Minibinder design review: Clan AA aspartic protease from the TACK group

An aspartate on an exposed loop marked the binding site on this Clan AA aspartic protease, offering both its backbone and its negative charge beside a patch of leucines. All structures and binding outcomes here came from computation, with none measured by experiment.

Target sequence: MSCSESYDEARRPPAPKVAAELENPVTGRGLKTALYLDTGFDGTILLTSDLWEKLELGLAELDEDVYALHGGYLPVRLTPALARVSICGAWRGLVKVYLHPLARRALLGRGIVNRLYAYLAGPEGRLVVSRAPLGPGGPPGARNKCQKPGV

Starting binder: GLSVKIEYDDGIIRIKIEDDDGKKVSLKIPTEEKLSKKKEPYSYRKMSLEEAIKKAREAVKEYLQ

Structure prediction before any mutation:
Amino acid sequence: MSCSESYDEARRPPAPKVAAELENPVTGRGLKTALYLDTGFDGTILLTSDLWEKLELGLAELDEDVYALHGGYLPVRLTPALARVSICGAWRGLVKVYLHPLARRALLGRGIVNRLYAYLAGPEGRLVVSRAPLGPGGPPGARNKCQKPGV
Amino acid sequence: GLSVKIEYDDGIIRIKIEDDDGKKVSLKIPTEEKLSKKKEPYSYRKMSLEEAIKKAREAVKEYLQ
């Protein structure tokens, strides 16, 4: 399963994003939102306060101490919770997500991106995500399919 | 094998689950006493505490498995 999504053209420069469905596994409260691809974030999903409140994730909050550096220098406590996640139908799971109290946008980080094949078609302003390898010259098997002539 | 421990402290119920490998997860559920101190009119819900505890246990079990 894969999906193709346009960059957010309202951002300067335009930013890759993907549609996600998030659900509170305790209350069943769900919503659809965009998550911005950020390979510099080493977690799964970073949430804004607005999304956290709409999802009622204070009722699915994990009892852990988690910290990150805002701007590279300011320690900020992140609040972890469990959330059911679907990334545009290409990936789904029940994972930890994190509230960053200063976040302006929700992020998709390496904790999920590393479980996907992601193709940044920057000149076209498109992000493609897939559970399977993509396109011509795909996985080594496709490129390493050396056929012996003479059969 | 999951082991479950439920603790109450300061208006919060903690559901602590540990699997056979020693991996632990603890989920917090605020009680009505703790929720009533929050001034967030849009976060009100109709789920009973018993239902919330049940759903929380199910979620943590799913996460560990």

The binder's third strand paired with the target loop, S26 and K28 forming backbone hydrogen bonds to target D63 and E61, respectively. Its second helix lay against target P25 and V26 and reached the strands bearing target L82, R84 and L94. Each candidate was made from the current lead, initially the starting binder, and compared with it.

1. R14Y/L27M scored above the starting binder and became the current lead. On the second strand, Y14 still rested against target D63 but gave up arginine's salt bridge. On the third, M27 kept leucine's contacts with target A60 and L82 and added L62. The longer, flexible methionine may have fitted this hydrophobic patch better, although this candidate did not separate the swaps.

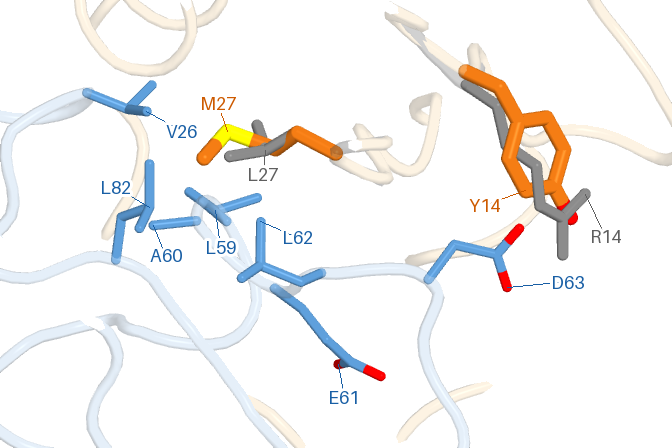
R14Y/L27M near target A60, L62, D63 and L82, with old side chains gray, new ones orange and target residues blue. The close-ups each come from a single predicted structure, whose polar contacts are dashed; the text goes by what most predictions agree on, which may be fewer bonds.

2. V25K scored far below the current lead. This third-strand valine had only grazed target L62, and the lysine variant could not be placed reliably. A charge beside that leucine, or the loss of a good strand-forming residue, may have been responsible.

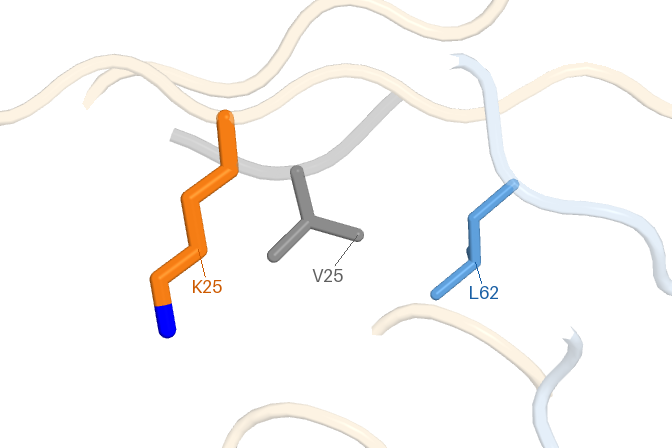
V25K beside target L62, overlaid on the earlier pose.

3. With K28Y/K55N, predicted affinity fell sharply. Y28 kept the backbone pairing with target E61 but replaced the salt bridge with a hydrogen bond. On the second helix, N55 still touched target V26 and added a hydrogen bond to its backbone. Elsewhere, binder Y14 lost target D63, and binder Y63 lost target K96. Neither swap could be blamed individually.

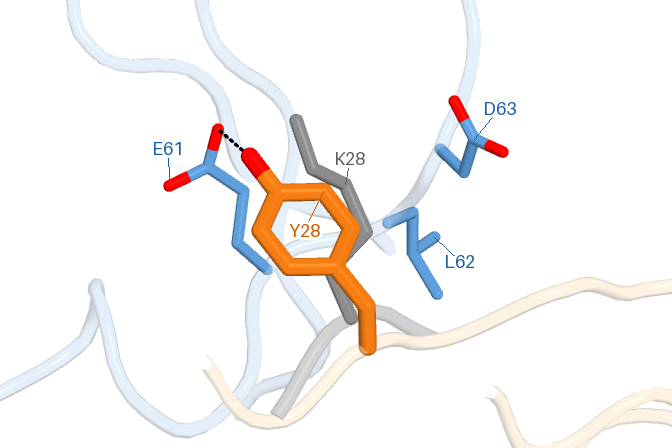
K28Y with target E61, L62 and D63.

4. K55F was predicted to destabilize the complex greatly. The lysine had lain against target V26, and no dependable pose emerged with phenylalanine. A rigid ring may have been a poor substitute for a flexible chain that can touch a hydrophobic surface while leaving its tip in water.

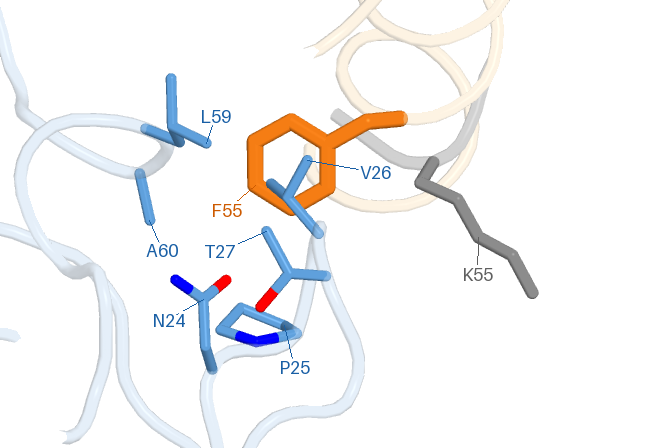
K55F near target P25, V26 and T27, overlaid on the earlier pose.

5. Y42N left predicted affinity essentially unchanged and was not kept. This loop tyrosine had no consistent target contact in the current lead, and asparagine merely brushed target E56, so little appeared to be lost or gained.

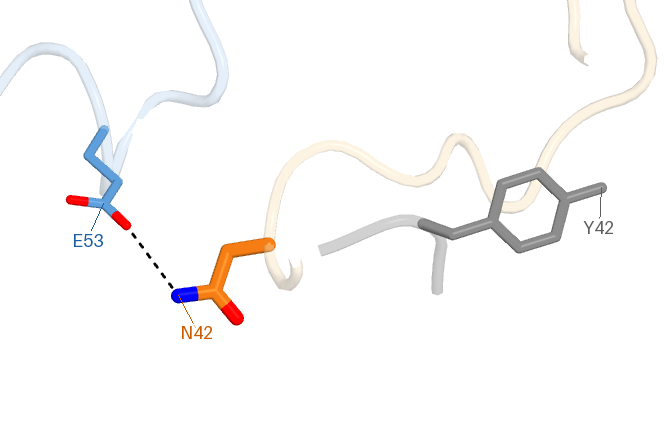
Y42N near target E53, with the old binder overlaid on the new pose.

6. K28Y/Y44R scored about level with the current lead and was set aside. Y28 retained the backbone bond to target E61, lost the salt bridge and lay against target L62 and D63. In the binder loop, R44 gave up tyrosine's contact with target L59, while neighboring R45 reached target E56. Tolerance of K28Y here cast suspicion on K55N in candidate 3, unless Y44R had compensated.

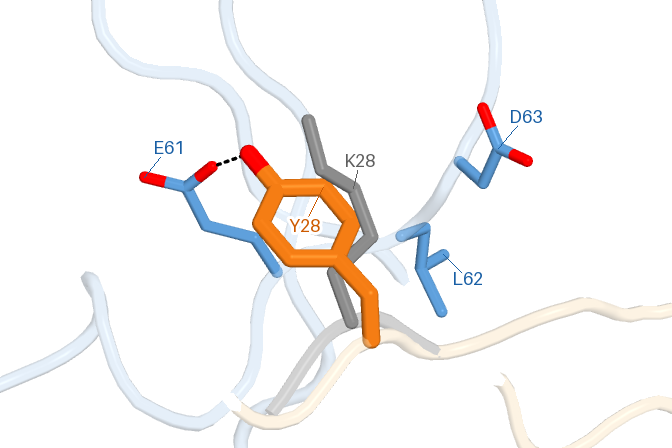
K28Y alongside target E61, L62 and D63.

7. Predicted affinity rose with S26V, which was carried into the current lead. Like serine, the binder's new valine bonded backbone to backbone with target D63, but it also packed against that residue. The added contact and valine's preference for strands plausibly supported the pairing, even though binder M47 lost touch with target V26.

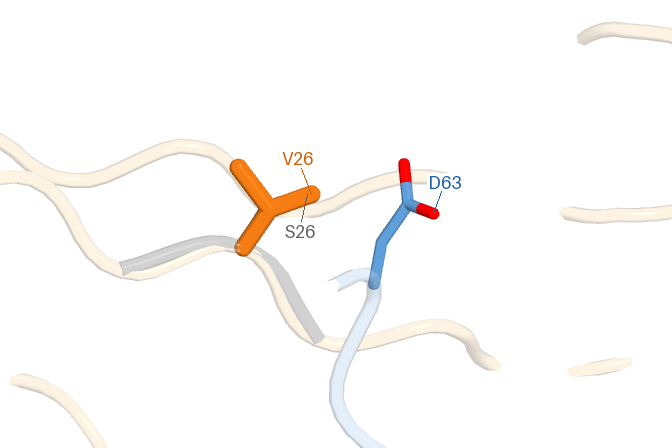
S26V beside target D63.

8. D9K/V26E scored far below the current lead. Position 9, on the first strand, made no lasting target contact with either side chain. E26 preserved valine's contacts but brought a negative charge close to target D63, making repulsion the likelier explanation. Binder M47 and Y63 also lost target T27 and K96, respectively.

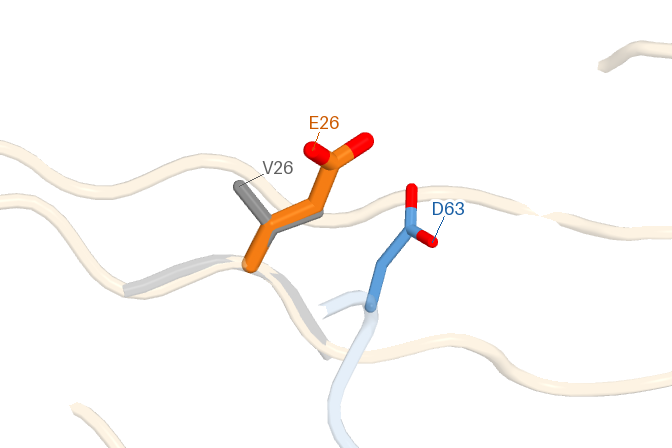
V26E beside target D63.

9. K28L/Y63A was predicted to destabilize the complex severely, and its pose was uncertain. Leucine removed the charge that had paired with target E61. Alanine removed the second-helix ring that had covered target L82, L94, V95 and K96. Either loss could have mattered.

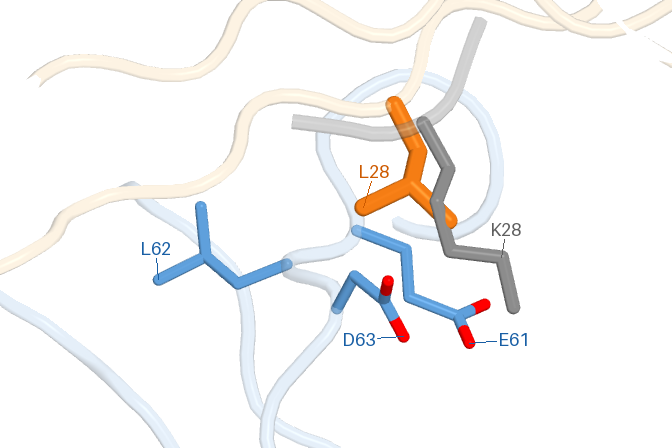
K28L near target E61, L62 and D63, overlaid on the earlier pose.

10. For P30L/E62M, predicted affinity fell steeply. Third-strand P30 had rested on target L59, while second-helix E62 had formed a salt bridge with target R84 and touched L94. Methionine could not supply that charge pair, and replacing proline may have altered the strand, but no trustworthy structure showed what happened.

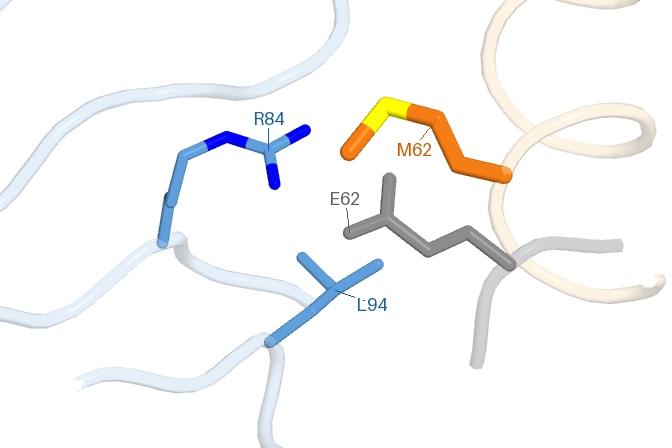
E62M near target R84 and L94, overlaid on the earlier pose.

11. V60Y/Y63F scored far below the current lead and gave no reliable pose. On the second helix, V60 had skimmed target L82, which binder Y63 also contacted. A tyrosine at 60 might have crowded this junction, or the hydroxyl removed from 63 might have been needed.

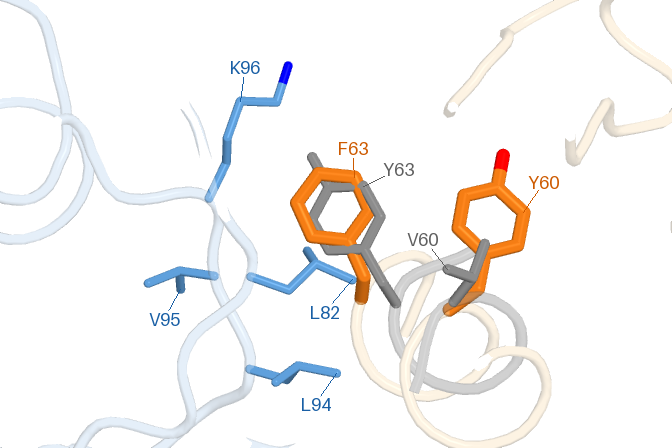
V60Y/Y63F with target L82, L94, V95 and K96.

12. V26E alone made predicted affinity fall sharply. The backbone bond and packing with target D63 survived, but the acidic side chains again sat close together. This swap was therefore enough to cause a large loss without D9K, consistent with charge repulsion.

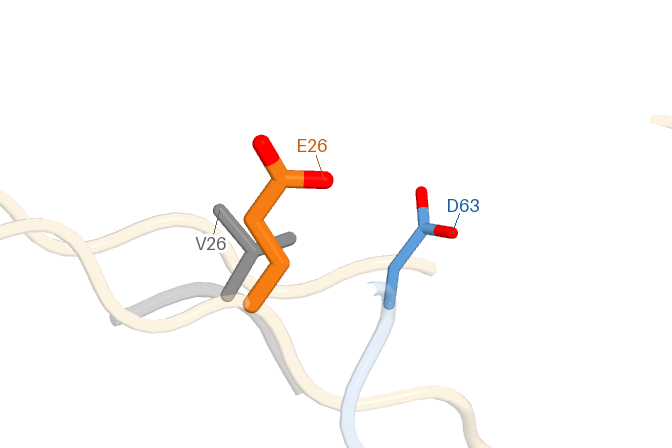
V26E with target D63.

13. V26I/V60A scored on a par with the current lead, which stayed in place. Isoleucine, branched like valine, maintained the same contacts with target D63, and binder A60 still grazed target L82. Packing on target L62 shifted from binder M27 to V25 and K28. These modest nonpolar swaps seemed acceptable, at least together.

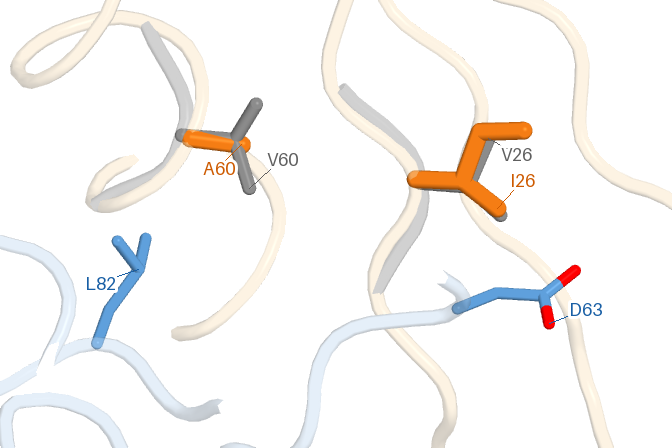
V26I/V60A with target D63 and L82.

14. The reversion Y14R made no appreciable difference to predicted affinity and was not adopted. Arginine restored the salt bridge to target D63 in place of tyrosine's packing. Their apparent equivalence suggested that L27M had supplied the gain in candidate 1, although the binder now also carried S26V.

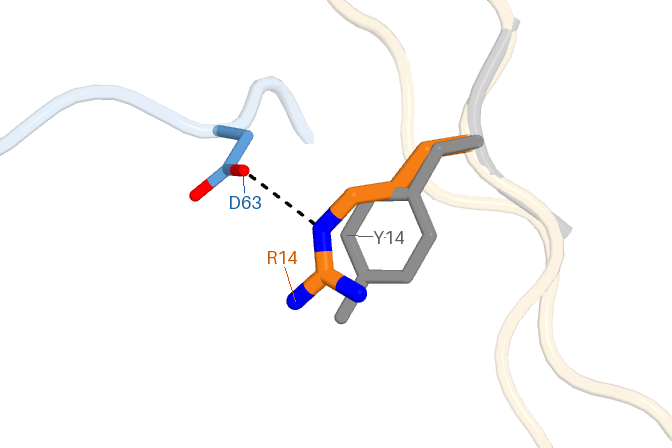
Y14R beside target D63.

15. A59W/Y63N was predicted to destabilize the complex markedly, and the binder's placement was unresolved. Its small second-helix A59 had sat against target P25, where tryptophan may not have fitted. Asparagine was also unlikely to cover target L82 and L94 as tyrosine had. The two effects remained entangled.

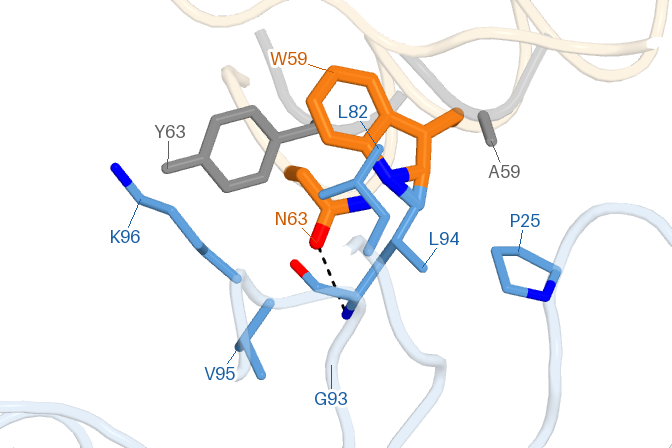
A59W/Y63N with target P25, L82, L94, V95 and K96.

16. K55L scored far below the current lead. No credible pose showed whether leucine preserved lysine's contact with target V26. Together with K55F and the candidate containing K55N, this suggested a need for lysine's length, flexibility or charge, though the contacts did not reveal which.

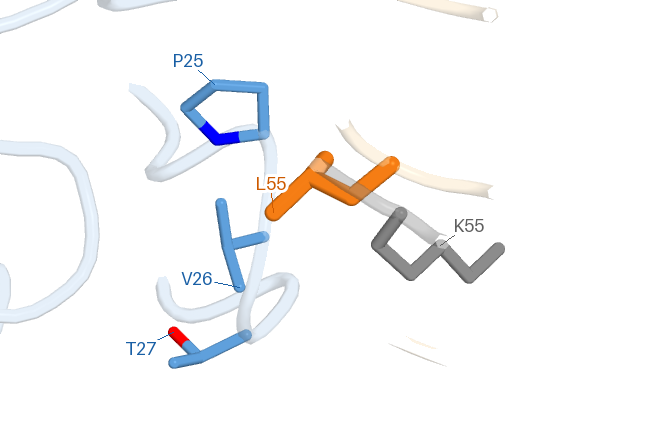
K55L near target P25, V26 and T27, overlaid on the earlier pose.

17. Predicted affinity fell a long way with M27W/K28R, which could not be positioned with confidence. Tryptophan may have overfilled the space methionine had occupied among target A60, L62 and L82. Arginine retained the positive charge that had paired with target E61, making it the less obvious cause, but it was not tested alone.

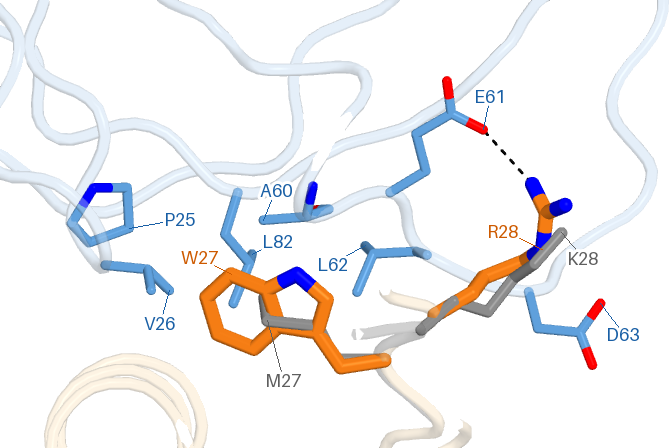
M27W/K28R with target A60, E61, L62, D63 and L82.

18. V60Q was predicted to destabilize the complex heavily and left no dependable pose. Valine's glancing contact with target L82 hardly explained so large an effect. Since alanine had been tolerated in one pair and tyrosine had not in another, larger side chains may have disturbed the helix's packing.

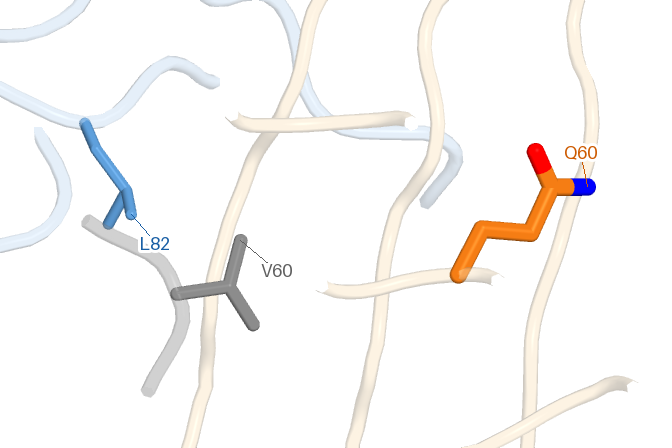
V60Q beside target L82, overlaid on the earlier pose.

The best design was candidate 7, which carried R14Y/L27M/S26V. It scored far above the starting binder and had a confidently predicted interface.

Final binder: GLSVKIEYDDGIIYIKIEDDDGKKVVMKIPTEEKLSKKKEPYSYRKMSLEEAIKKAREAVKEYLQ

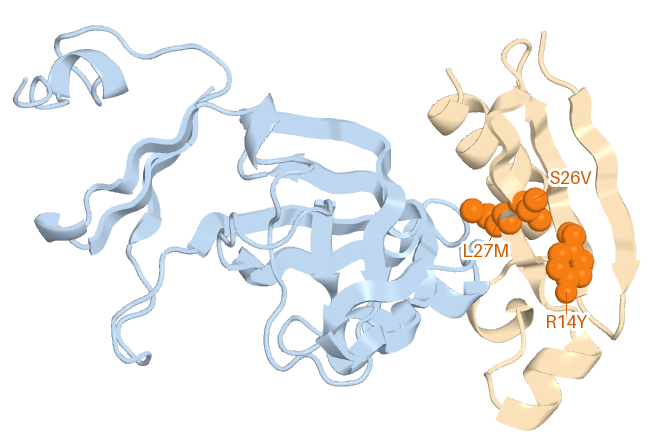
The final complex, with the target pale blue, the binder pale orange and the side chains changed by R14Y/L27M/S26V as orange spheres.

The predictions favored a binder strand paired through positions 26 and 28 with target D63 and E61. A branched nonpolar side chain suited position 26, and methionine at 27 spanned target A60, L62 and L82. Lysine at 28 supplied a salt bridge, though tyrosine was tolerated in one pairing, and either tyrosine or arginine served at 14. In the final model, binder P30 and Y42 met target L59, while binder R45 paired with target E56 and binder M47 touched target T27.

On the binder helix, the predictions favored keeping lysine at 55 against target V26 and a small nonpolar residue at 60. A small A59 against target P25, an acidic E62 beside target R84 and an aromatic Y63 over target L82 and L94 also looked worth preserving, although each was changed only in a pair. The binder swaps to avoid were glutamate at 26, lysine at 25, phenylalanine or leucine at 55, glutamine at 60 and, less certainly, bulky rings at 27, 59 or 60.